# Substitutions in a minibinder against a DNA polymerase beta domain protein

The surface that this binder covers is largely helical, with hydrophobic side chains interspersed among polar and charged ones. It belongs to the target, a DNA polymerase beta domain protein region from Bacillaceae. The binder has 90 residues and meets this surface with its first two helices.

Target sequence: MLTSALQQRIIDVLTTKLSPWVIYLFGSYAQGSERPDSDLDLAVAAERTLEPYTLFMTGQEIASLTGKEVDLVDLKAASTVFQVQIISTGQVIYCTNENRRLQYEATVLKMYARLNEERKAILDGIKERGSIYDT

Starting binder sequence: DDDDEEEIRRALYLALKSLVAFIEAADAFFSDEDDEDSEEGREAREEIEEEAASVLSLLERIVEALPGDPELEAEYEEAKAAFERFRARR

All structures, and all judgments of whether a substitution strengthens, weakens or maintains binding, are computed rather than measured. Each trial modifies the reference, meaning the best design so far, which is initially the starting binder.

## Trial 1: D1Y/E51F

D1Y/E51F is predicted to be strongly unfavorable for binding the target. In the reference, binder Asp1 only grazes target Asn99. Binder Glu51, on helix 2, lies against target Val81, hydrogen-bonds to Tyr112 and forms a salt bridge with Arg119. A phenylalanine side chain can make neither polar bond, which may explain the loss, but the variant cannot be placed reliably on the target.

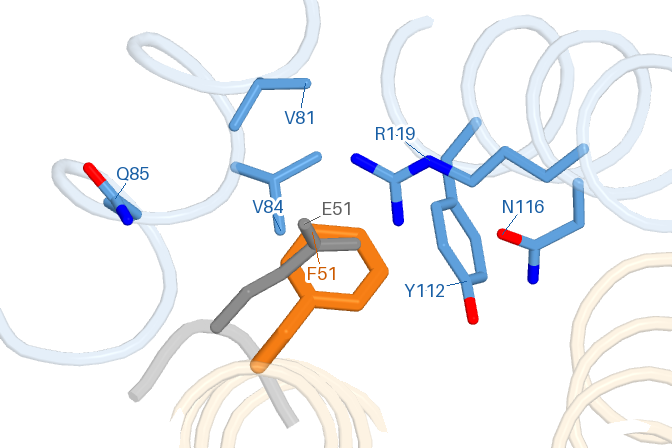
E51F, with the old side chain in gray, the new one in orange and target residues, including Val81, Tyr112 and Arg119, in blue. Here and below, any dashes link polar atoms that lie close in one sampled model; the description keeps to bonds found in a majority of the models.

## Trial 2: A11L/F29K/E51F

Comparing A11L/F29K/E51F with the reference gives the reference a large advantage in predicted binding. On binder helix 1, Ala11 fits against target Ala106, Leu109 and Lys110, while Phe29 covers target Leu123 and Ile126. Leucine could crowd the first site, lysine brings charge to the second, and the Glu51 carboxylate is again missing. No dependable model of the complex emerges, and the three effects cannot be separated.

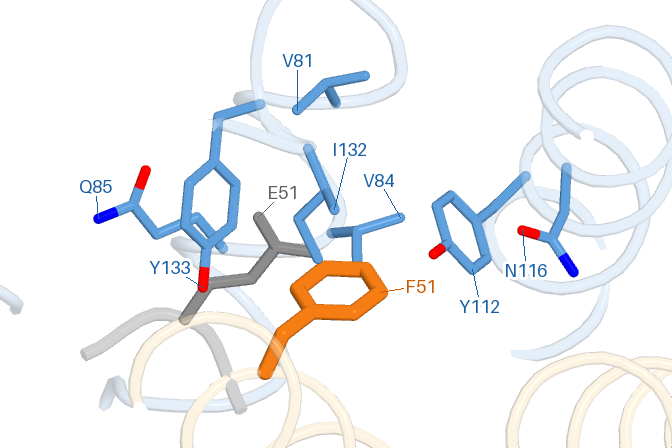
E51F among target residues including Val81, Gln85, Tyr112 and Asn116.

## Trial 3: F22M

Predicted binding affinity following F22M turns out lower. Binder Phe22, on helix 1, spans target Asn116, Arg119 and Leu123, whereas methionine retains only Asn116. Contacts also shift elsewhere, but the simplest inference is that a broad, rigid ring covers this patch better than a narrow, flexible chain.

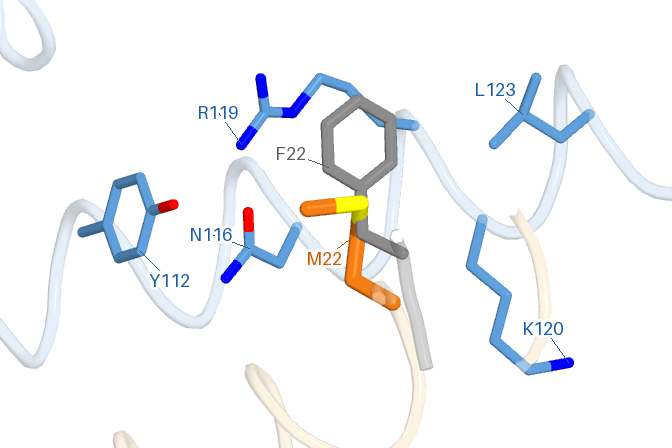
F22M beside target Tyr112, Asn116, Arg119, Lys120 and Leu123.

## Trial 4: E51D

E51D is computed to be highly unfavorable against this target, and it yields no trustworthy bound arrangement. Aspartate keeps the charge of binder Glu51 but is one methylene group shorter. Charge alone therefore seems insufficient: the carboxylate probably needs the reach of glutamate to engage target Tyr112 and Arg119 together.

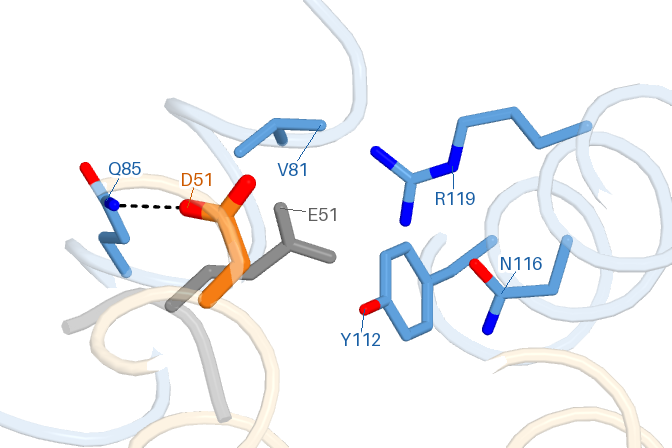
E51D with target Val81, Gln85, Tyr112, Asn116 and Arg119.

## Trial 5: A21G/I62V

Between A21G/I62V and the reference, the advantage in predicted binding goes to the variant. Binder Ala21, on helix 1, rests against target Lys120, which glycine hardly reaches. Binder position 62, on helix 2, makes no persistent target contact with either side chain. These contacts do not explain the gain, and neither substitution is tested alone. Both pass into the new reference.

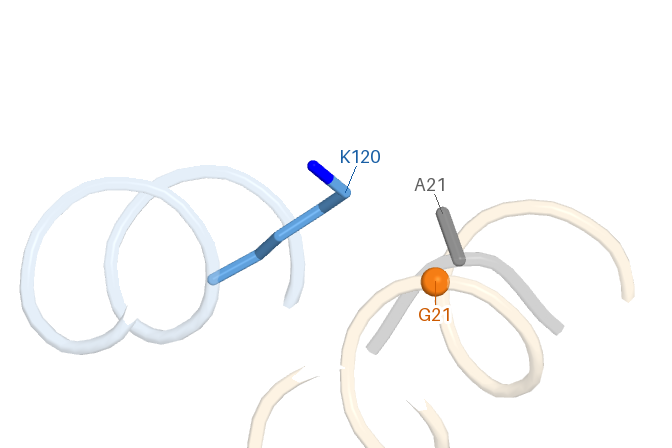
A21G next to target Lys120.

## Trial 6: L12I

Modelled affinity following L12I is essentially unchanged. Binder Leu12, on helix 1, sits against target Leu109, while its isomer isoleucine only brushes it. A contact between binder Arg61 and target Thr89 also disappears. Neither contact appears critical, and the reference keeps Leu12.

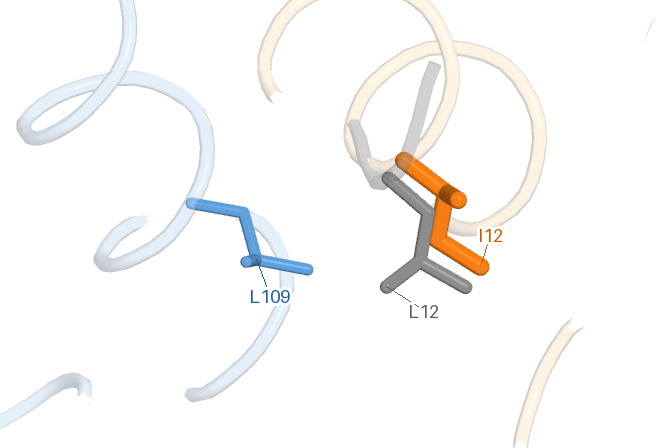
L12I beside target Leu109.

## Trial 7: V55A/L59I/E64S

V55A/L59I/E64S has a favorable predicted effect on binding. All three positions lie on binder helix 2. Ala55 preserves valine's contact with target Tyr112, Ile59 reaches target Leu109 where leucine had no lasting contact, and position 64 stays clear of the target.

Elsewhere, binder Asp4, Leu19 and Leu58 gain contacts with target Gln103, Tyr112 and Val84, respectively, while some contacts early in helix 1 lapse. The altered side chains may let the helices settle better against the hydrophobic surface, although no single substitution can be credited. This variant becomes the reference.

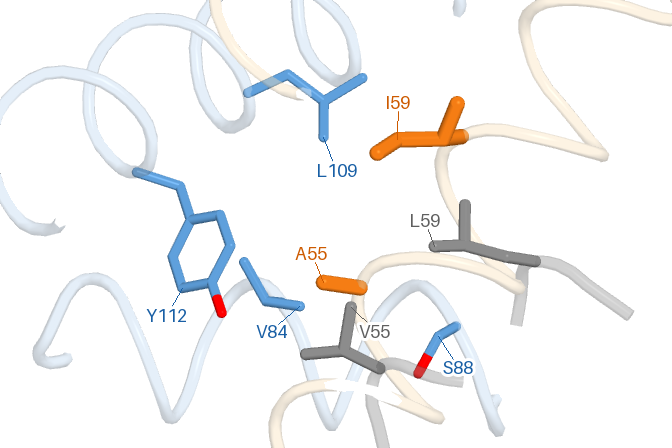
V55A and L59I with target Val84, Ser88, Leu109 and Tyr112.

## Trial 8: E51M/I59A

E51M/I59A versus the reference: predicted binding favors the reference by a wide margin. Binder Met51 lies against target Tyr112 and Arg119 and has a backbone hydrogen bond to Tyr112, but it cannot form the salt bridge. Binder Ala59 scarcely reaches target Leu109, and binder Ser18 loses its hydrogen bond to target Asn116. The result fits a need for glutamate at position 51, though reduced packing at position 59 may contribute.

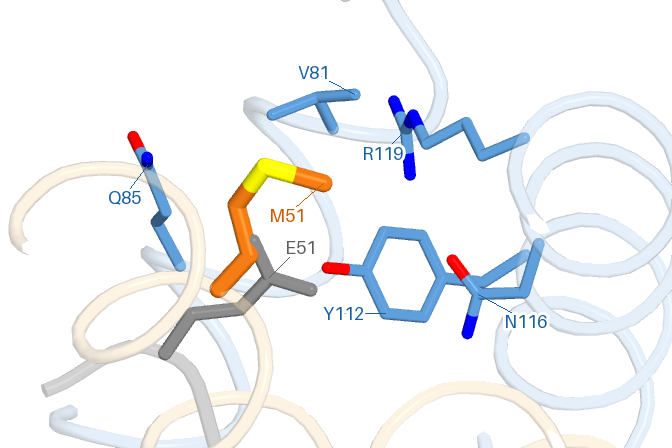
E51M with target Val81, Gln85, Tyr112, Asn116 and Arg119.

## Trial 9: I8L/A25E/A28I

Computed affinity following I8L/A25E/A28I is much lower. On binder helix 1, Ile8 touches target Leu102, Gln103 and Ala106, but leucine keeps only Ala106. Binder Glu25 retains alanine's contacts with target Lys120 and Leu123 while bringing its negative charge close to target Asp124. Binder Ile28, despite its size, makes less contact with target Lys127 than alanine does. Repulsion and poorer packing are both plausible causes, in unknown proportions.

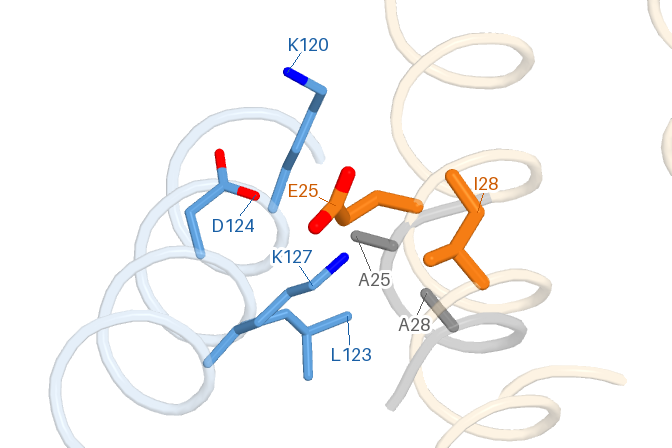
A25E and A28I opposite target Lys120, Leu123, Asp124 and Lys127.

## Trial 10: S57R

S57R is predicted to favor binding to the target. Binder Ser57, on helix 2, only skims target Ser88, whereas the longer arginine lies against it. One turn along the helix, binder Arg61 gains a hydrogen bond to the backbone of target Gly90. The benefit may thus combine direct packing with better placement of a neighbor. Arg57 is carried into the new reference.

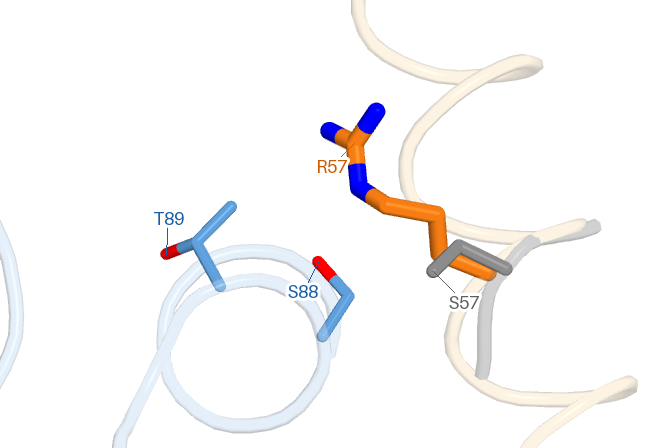
S57R beside target Ser88 and Thr89.

## Trial 11: L14E/F29H

L14E/F29H and the reference roughly tie in predicted binding. Binder position 14, on helix 1, is peripheral: leucine grazes target Ala113, and glutamate grazes both Ala113 and Lys110. Binder His29 keeps phenylalanine's contact with target Leu123 but loses Ile126. A smaller, more polar ring seems tolerable here, but neither substitution is retained.

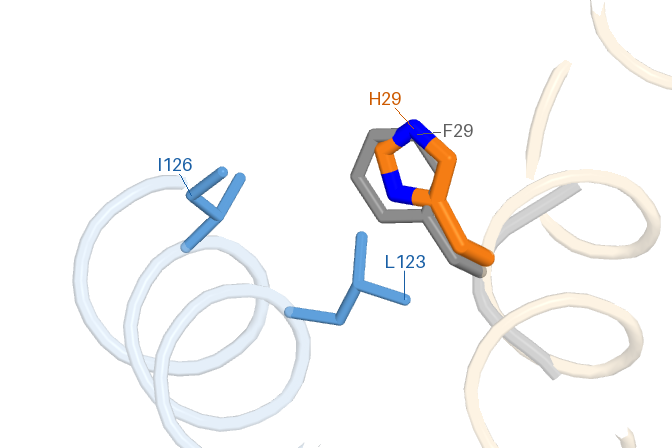
F29H near target Leu123 and Ile126.

## Trial 12: L14K

Predicted affinity following L14K stays about the same. Binder Lys14, like leucine, makes only glancing contact with target Ala113, so its charge can probably remain in solvent. Binder Ser18 loses its contacts with target Asn116 and Glu117, including the hydrogen bond to Asn116, without evident cost. The reference stands.

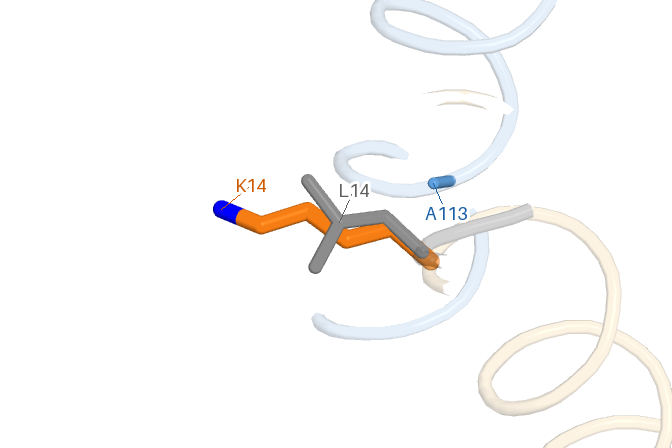
L14K near target Ala113.

## Trial 13: D4E

D4E has no appreciable effect on modelled binding. Binder Asp4, at the start of helix 1, rests against target Gln103 and makes a backbone hydrogen bond to it. Glutamate keeps the packing but loses the bond. Side-chain length seems to matter less here than at binder position 51, and Asp4 stays in the reference.

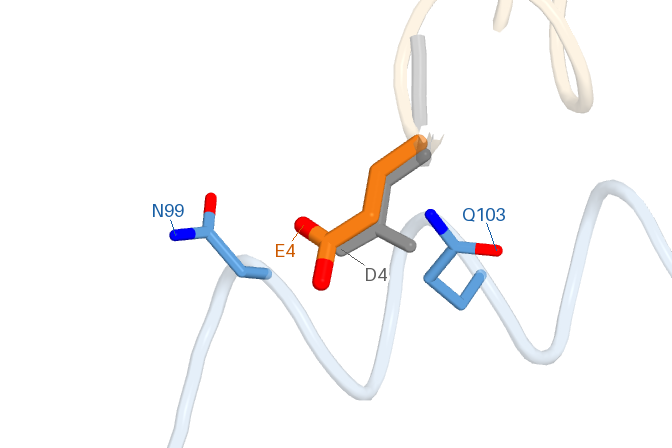
D4E with target Asn99 and Gln103.

## Trial 14: D4E/F29H

Set against the reference, D4E/F29H comes out about even in computed binding. Binder Glu4 again touches target Gln103 and this time hydrogen-bonds to target Asn99. Binder His29 again keeps target Leu123 while giving up Ile126. Both ends of helix 1 appear to accommodate modest changes, and the pair is not carried forward.

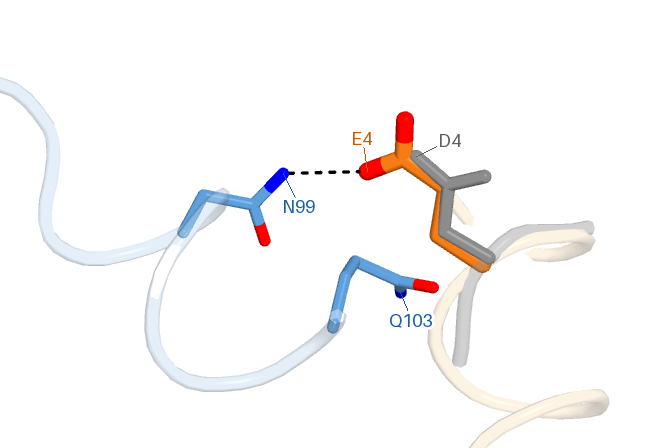
D4E beside target Asn99 and Gln103.

## Trial 15: L14E/F29H/R87K

Expected affinity following L14E/F29H/R87K is little changed. Binder Glu14 and His29 behave as in trial 11. Binder position 87, on helix 3, has no sustained target contact as arginine or lysine, so this exchange of positive residues plausibly goes unnoticed at the interface. The reference is retained.

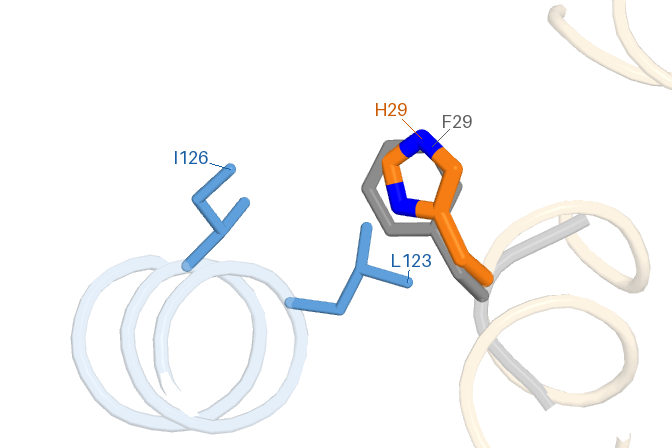
F29H with target Leu123 and Ile126.

## Trial 16: I59M/R61I

I59M/R61I versus the reference: a large predicted binding advantage to the reference. Binder Arg61, on helix 2, hydrogen-bonds to the backbone of target Ile87 and Gly90 and forms a salt bridge with Glu105, despite the nearby positive charge of target Arg101. Isoleucine supplies none of these bonds and merely brushes target Ser88. Binder Ala65 also loses touch with target Leu102.

Binder Met59, by contrast, keeps target Leu109 and adds Tyr112. Loss of the arginine network is therefore the likelier cause, although the trial does not isolate it.

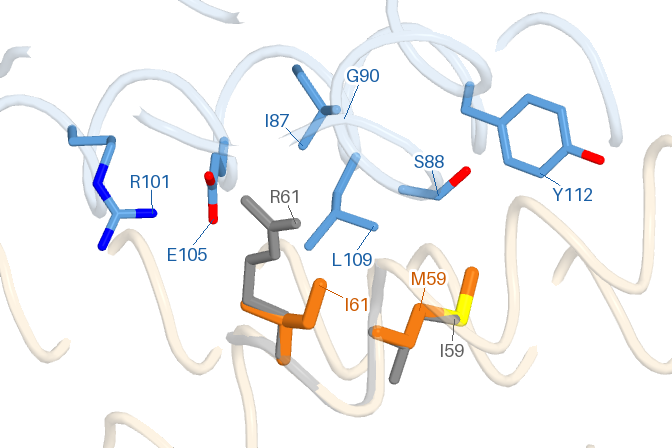
R61I and I59M among target Ile87, Ser88, Gly90, Arg101, Glu105, Leu109 and Tyr112.

## Trial 17: S54A/A55G

Modelled affinity following S54A/A55G turns out about the same. On binder helix 2, Ala54 contacts target Gln85 as serine does, suggesting that the hydroxyl is dispensable. Binder Gly55 only skims target Val84 and Tyr112. Binder Val62 gains a contact with target Glu105, while binder Ser18 loses target Asn116 and Glu117. These changes may be minor or may offset one another, and neither substitution is kept.

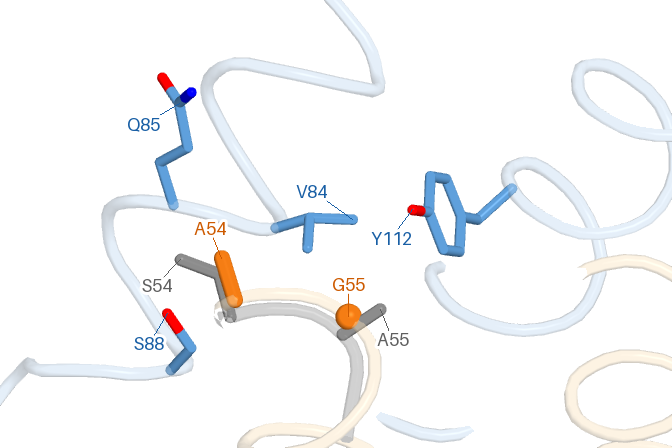
S54A and A55G with target Val84, Gln85, Ser88 and Tyr112.

## Trial 18: L14E

L14E alone is predicted to be roughly neutral for binding. Binder Glu14 lightly touches target Lys110 and Ala113 without forming a salt bridge, while binder Ala11 and Ser18 lose their respective contacts with target Lys110 and Asn116. Together with L14K, this suggests that position 14 accepts either charge. The reference is unchanged.

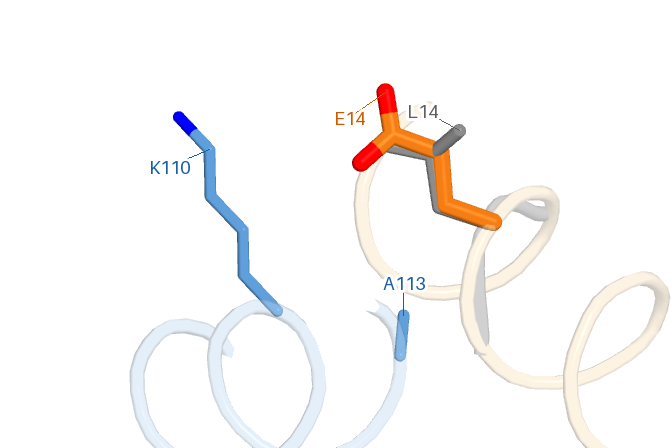
L14E near target Lys110 and Ala113.

## The resulting design: A21G/V55A/S57R/L59I/I62V/E64S

The best design overall is the reference established in trial 10, which also carries the substitutions from trials 5 and 7. Its predicted binding is far better than that of the starting binder, and its interface is modelled with confidence.

Final binder sequence: DDDDEEEIRRALYLALKSLVGFIEAADAFFSDEDDEDSEEGREAREEIEEEAASALRLIERVVSALPGDPELEAEYEEAKAAFERFRARR

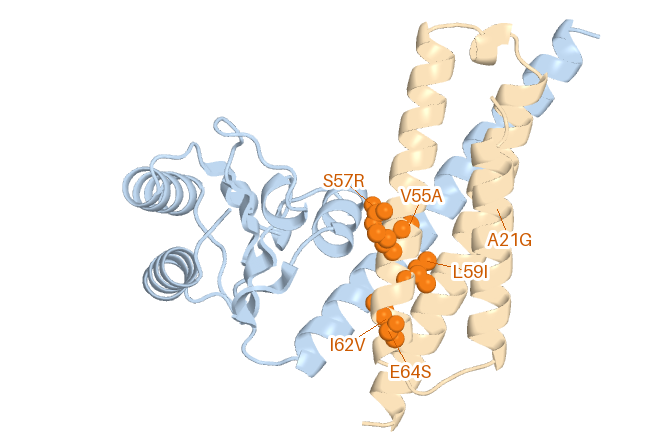
The final complex, with the target in pale blue, the binder in pale orange and side chains that differ from the start as orange spheres.

## What this target wants from a binder

The predictions favor two long, charged side chains on binder helix 2. Glu51 engages target Tyr112 and Arg119, and even aspartate is a poor replacement. Arg61 reaches target Glu105 and the backbone of Ile87 and Gly90, though the evidence for its importance comes from a double substitution.

Around these, the models favor close hydrophobic packing. Binder Phe22 provides a broad ring against target Asn116, Arg119 and Leu123. Binder Ala15, Leu58, Ile59 and Val62 gather around target Leu109, while binder Leu19 and the small Ala55 meet target Tyr112. At binder position 57, arginine is preferred to serine beside target Ser88. Binder positions 4, 12, 14, 29 and 54 tolerate some variation.

The predictions argue against shortening or neutralizing binder Glu51 and against exchanging Phe22 for methionine. More tentatively, they discourage removing binder Arg61, trimming Ile59 to alanine, loosening the packing of Ile8, or placing an acidic side chain at position 25, opposite target Asp124.